# Designing a minibinder for a bacterial CMP/dCMP-type deaminase domain-containing protein

Target sequence: MATDQDRTLMKEAIRLMREAGVVNKSGGPFGAVIAKDGKVVSASGNSVVRDLDPSAHAEVNAIRAACKALGTWDLTGCVMYTSCECCPMCYATAYWAGIRKVFYAAAWSDYSDLFSDQEINEDMQKSRDEREIQLTQILQDEACSVWKEFRLLPDGARY

Starting minibinder: DEYEFGSSMVEAYFASFGNSEEKQKALYEPAKEEAEEAKAEGKENAYKFYSAMKDYVYEEYLSQ

Predicted structure:
């Protein structure tokens, strides 16, 4: 299933993993590469610490960079190589971008004593009333008025 | 072609990390080692990829 080219690009993602976590310490040791049609489109590492941004995971950085490089939010046909198994945020971001093929190297169990997705994964399985993040609804009618306006737009965004 | 594959890796890296001499060398040295290893192991596609990386960095940046 994986080609020699897939293994080569994974080696590059692992090199970025080392740069981020061991050499530059821009964040945890995570790297990602995105490719399409025989070209590398983006290459990134985790930069959570450097950027003071809890969402700056290697995959998210790579997806943002790939979208800029291709001039689109649609990454259909791209393949992502990520050094470590995706967290829920990175999975959802890839899913929304249209990425459907992802290779990973380290599994969650290889590093969960240092970085763990267990708590968020468990929390998301709970009903909304039982989750740690409590959502309170206010001003629903005012927000719904905006949705009425949007539905009437002939050129409102769809994605 | 494999030259565009390797050269695109270089440009993707620089877009994320900048292209200082430190970053140029951080790509060049490992790519050179990987190319030599791939050649010794008969891994032709990896050899072409890493050779393209090291040659592109050298010709476009380091030889300046």

All structures and outcomes here were computed by a structure prediction model, and real binding may differ.

## Around the target's K11 and E12

Trial 1, A12Q + E34T + Y50K, was expected to hurt badly. In the parent, A12 rested against the target's S42, E34 formed a salt bridge with its K11, and Y50 hydrogen-bonded to its E12. The variant could not be placed reliably, so no single swap could be blamed.

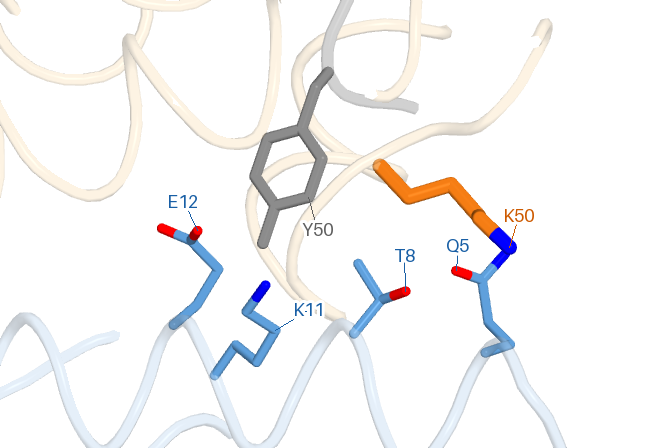
Y50→K laid onto the parent's pose near target T8, K11 and E12, with the old side chain gray, the new one orange and target residues blue. Each close-up shows one of several predicted models, with close polar atoms joined by dashes; the description keeps to bonds found in a majority of the models.

Trial 2 tried E34→Q + Y50→F, which was also expected to hurt, though less. The salt bridge to target K11 became a hydrogen bond. F50 still lay against target T8 and E12 but lacked the hydroxyl that had bonded to E12. Either polar loss could have mattered.

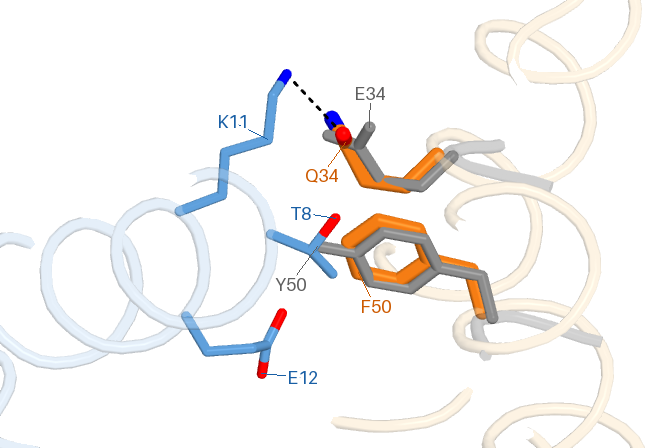
Y50→F and E34→Q beside target T8, K11 and E12.

## The first helix and the target's strand

In trial 3, F5→D + K23→T + M53→N was expected to hurt severely. The parent's F5 nestled among target Q5, L9, G38, K39 and V40, while K23 and M53 only grazed the target. No dependable pose emerged. Putting a charge into that partly greasy patch was a plausible cause, though untested alone.

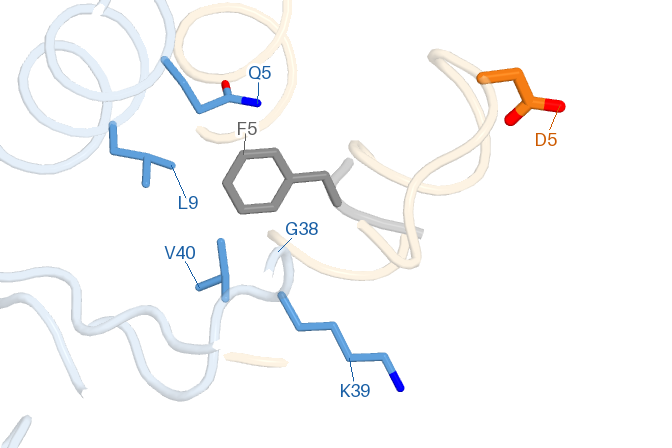
F5→D laid onto the parent's pose among target Q5, L9, G38, K39 and V40.

Trial 4, F5→L + M9→Y, was expected to help, and became the parent. Leucine kept the phenylalanine's neighbors, suggesting that this patch needed no aromatic ring. Tyrosine, like methionine, lay against target E12, V40 and A43, and the binder's E34 gained a salt bridge to target R15. The credit could not be divided between the swaps.

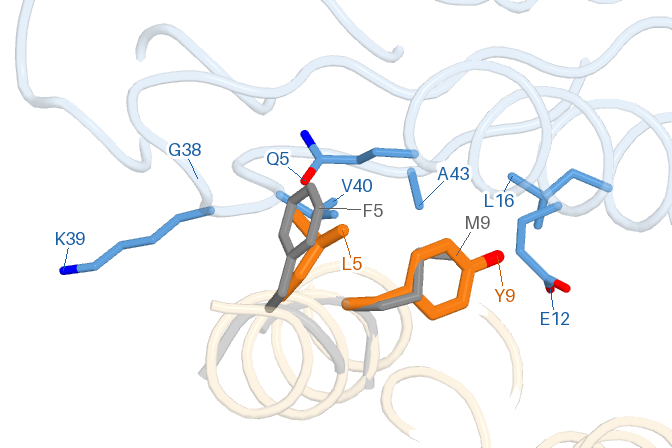
F5→L and M9→Y near target Q5, E12, K39, V40 and A43.

## The third helix

The lone swap of trial 5, K48→Q, was expected to help and was carried forward. Neither side chain touched the target steadily. Elsewhere, the binder's E2 gained a hydrogen bond to target Q5 and its P30 met target R15, but the contacts did not reveal how the swap brought this about.

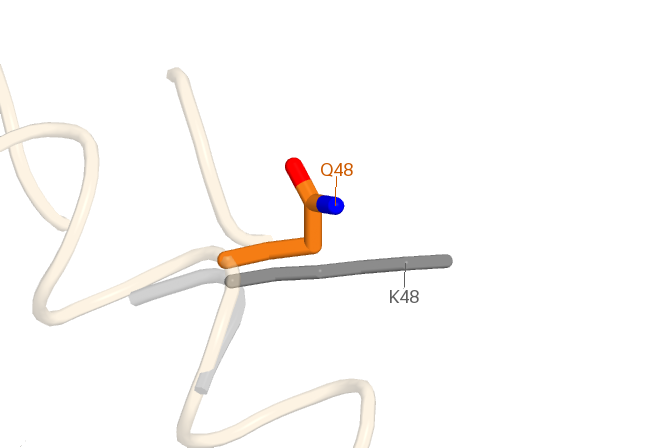
K48→Q, with no target residue close enough to be drawn.

For N45→T, in trial 6, the expected effect was neutral, and the parent stayed. Threonine reached target D4 and Q5, where asparagine had made no lasting contact. The binder's Y9 gained a hydrogen bond to target E12 while its E2 lost the one to Q5, perhaps an even trade.

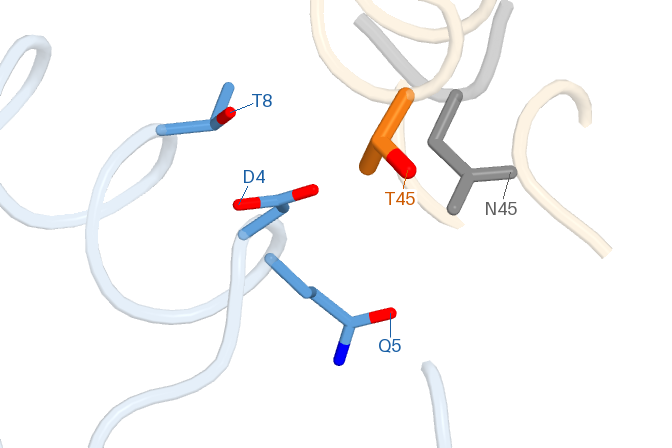
N45→T beside target D4, Q5 and T8.

## Beside the target's V40

Trial 7 introduced E2→H + S8→E and was expected to hurt greatly. Histidine gave up the hydrogen bond to target Q5. E8 still bonded to the backbone of target V40 but no longer nestled against that residue. The binder's E4 also lost its salt bridge to target K39, and its L5 left target L9. A long, charged side chain at position 8 may have disturbed the fit.

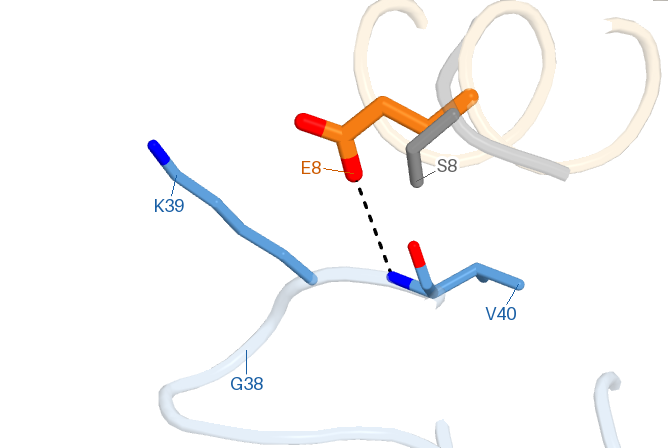
S8→E beside target G38, K39 and V40.

## The second helix and the target's R15

L27→E, alone in trial 8, was expected to hurt badly. Leucine had made no steady contact. Glutamate formed a salt bridge with target R15 but also sat near the like charge of target E19, and the binder's P30 and E34 lost their close fit against R15 and K11, respectively. In this setting, those costs apparently outweighed the new bridge.

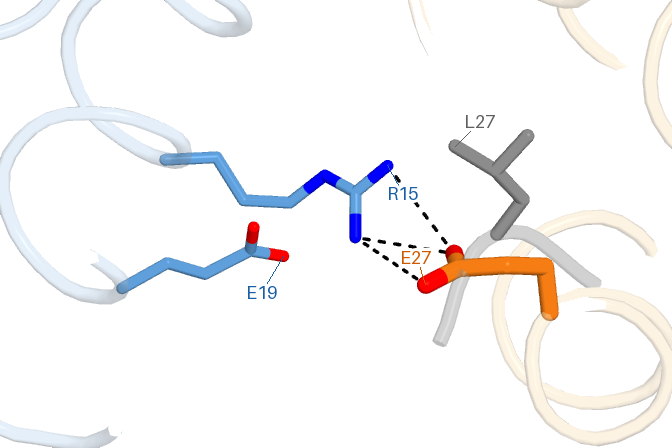
L27→E near target R15 and E19.

Trial 9, Y9→F + E34→L, was likewise expected to hurt a great deal. F9 kept the tyrosine's contacts with target E12, V40 and A43. L34, however, forfeited the salt bridges to target K11 and R15 and merely brushed E12, while the binder's P30 left R15. Losing the acid seemed the likelier cause.

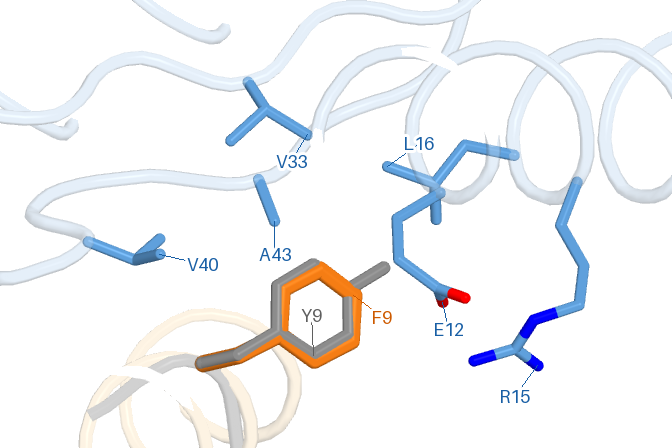
Y9→F near target E12, V40 and A43.

In trial 10, E2→D + L27→E + P30→Y was expected to help, and all three swaps were kept. The shorter D2 lost contact with target Q5. Y30 lay against target R15, as proline had, but also reached E12 and hydrogen-bonded to it, as did the binder's Y9. E27 again bridged to R15, this time without crowding target E19. The larger ring at position 30 may have made a better setting for the glutamate that had fared poorly alone.

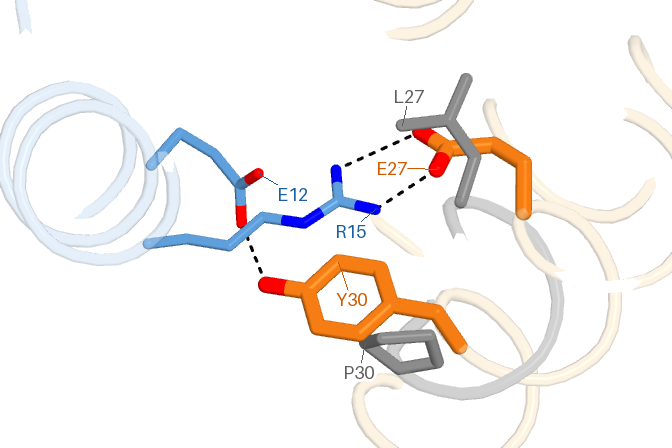
P30→Y and L27→E beside target E12 and R15.

## The center of the interface

Trial 11, Y9→W + N45→F + F49→L, was expected to hurt heavily. The binder shifted on the target. W9 retained V40 but lost the tyrosine's hold on target E12 and A43. F45 moved from target D4 and T8 to Q5, T8 and L9, while L49 only skimmed a surface that F49 had covered at T8, L9 and E12. Redistributing so much bulk probably spoiled the fit.

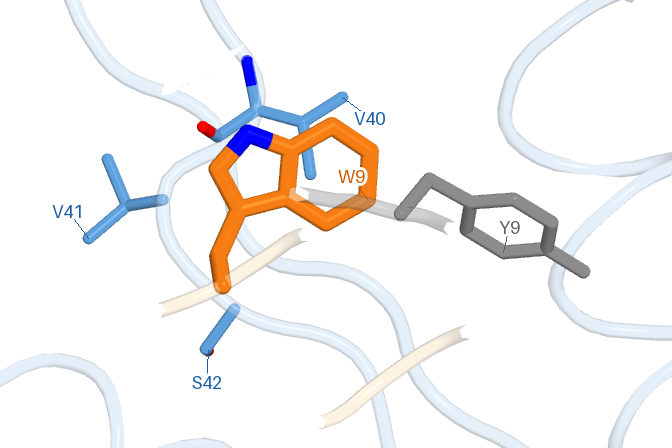
Y9→W near target V40, V41 and S42, with the old binder laid onto the new pose.

A12→M + S16→G + Y50→E, in trial 12, was also expected to hurt severely, and the model found no convincing pose. Methionine added bulk against target S42, glycine removed the hydroxyl of a serine bonded to the backbone of target A43, and glutamate put an acid where Y50 had bonded to target E12. Any of these could have contributed.

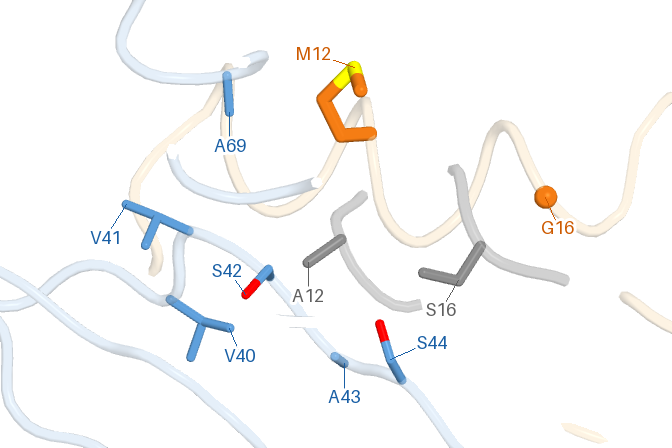
A12→M and S16→G laid onto the parent's pose along target V40 to S44.

## Near the target's G38 and R15

Trial 13 paired L5→M + E27→W and was expected to hurt. Methionine kept the leucine's contacts, added target A35 and made a backbone hydrogen bond with G38. Tryptophan leaned on target R15 without a salt bridge, and the binder's Y13 lost touch with that arginine. The losses around R15 may have outweighed the added contacts.

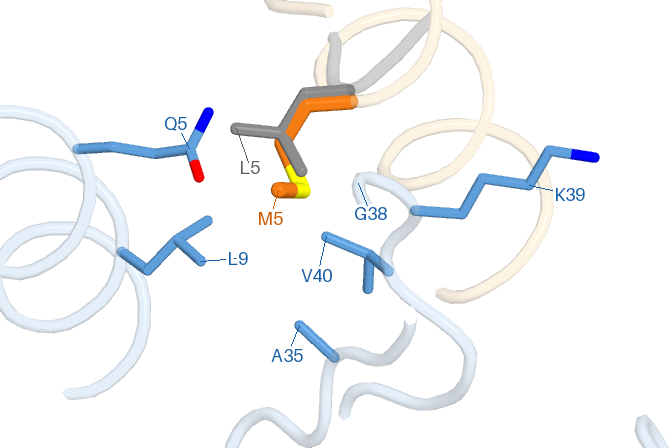
L5→M among target Q5, L9, A35, G38, K39 and V40.

Trial 14, E4→Q + E27→A, was expected to hurt as well. Q4 traded the salt bridge with target K39 for hydrogen bonds to the backbone of D37 and G38, and A27 no longer reached target R15. Both swaps removed a charge pair, so their effects could not be separated.

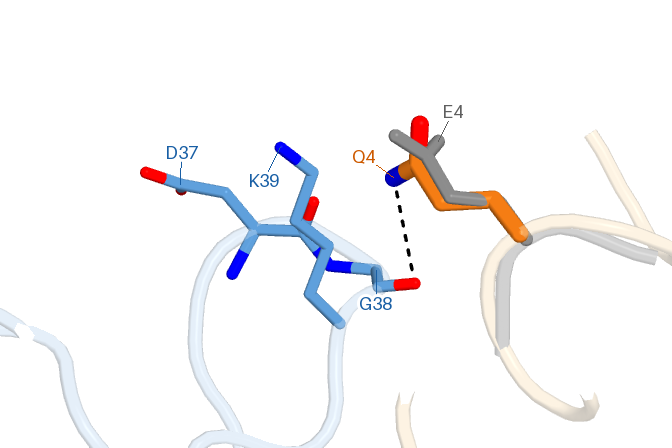
E4→Q beside target D37, G38 and K39.

## Along the target's helix

With F17→V + N45→V, trial 15 was expected to help, and it supplied the next parent. F17 had rested on target L16 and S44, whereas V17 only brushed L16 and E19. V45 lay against target D4 and Q5, giving up the asparagine's hydrogen bond to T8. The binder's D2 and Y13 gained hydrogen bonds to target Q5 and R15, respectively. Threonine had made similar contacts at position 45 without benefit, so those alone did not explain the gain.

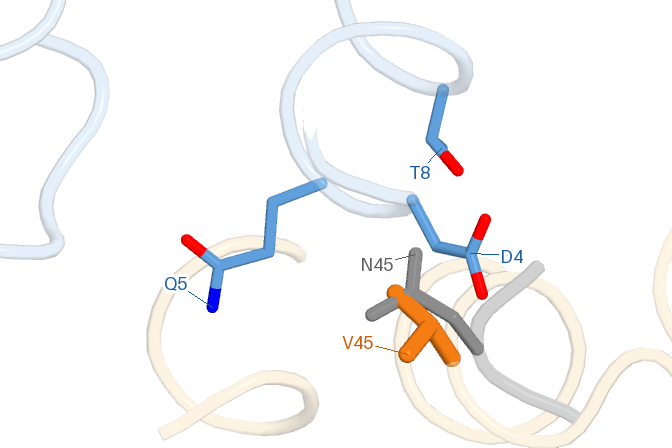
N45→V beside target D4, Q5 and T8.

## At the target's S42 and E12

In trial 16, A12→M + Y30→A was expected to hurt badly. Methionine spread from target S42 onto V40 and V41, while A30 lost target E12 and scarcely reached R15. Although the binder's S16 and V17 found new contacts, its D2 lost the bond to target Q5, E4 the bridge to K39, and L5 its contact with L9. Extra bulk at position 12 and the missing tyrosine were both plausible causes.

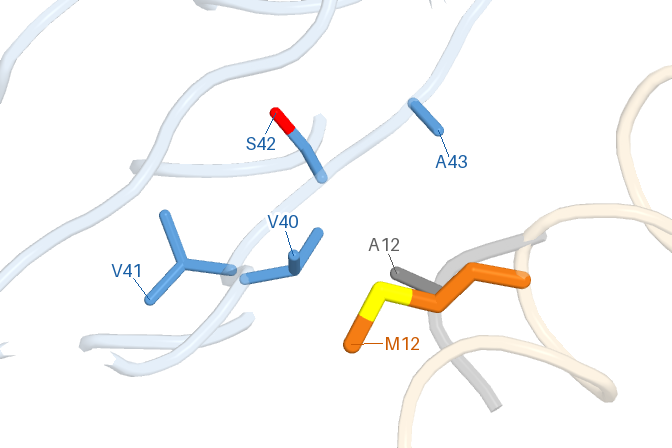
A12→M against target V40, V41, S42 and A43.

## What the target favored

The best design came from trial 15 and was predicted to be far better than the start, with a confidently modelled interface.

Its sequence: DDYELGSSYVEAYFASVGNSEEKQKAEYEYAKEEAEEAKAEGKEVAYQFYSAMKDYVYEEYLSQ

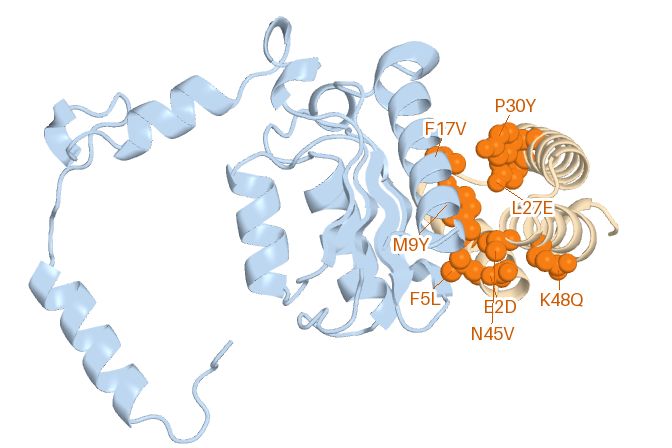
The whole final complex, with the target pale blue, the binder pale orange and side chains that differ from the start as orange spheres.

Along the target's strand, the predictions favored a hydrophobic side chain such as leucine at binder position 5 and small residues at 8, 12 and 16, with the two serines bonding to the backbone of target V40 and A43. Along the target's helix, they favored aromatics: tyrosines at binder positions 9, 30 and 50 bonded to target E12, Y13 bonded to R15 and E19, and F49 covered T8 and L9. Binder acids at 4, 27 and 34 paired with target K39, R15 and K11, respectively. D2, V17, V45 and Q48 completed the design, with less clear roles.

The predictions argued against added bulk at binder positions 8 and 12, a charge at 5, removing the central tyrosines or paired acids, and placing an acid close to target E19. Most of these lessons came from combined swaps, so they remained inferences about individual positions.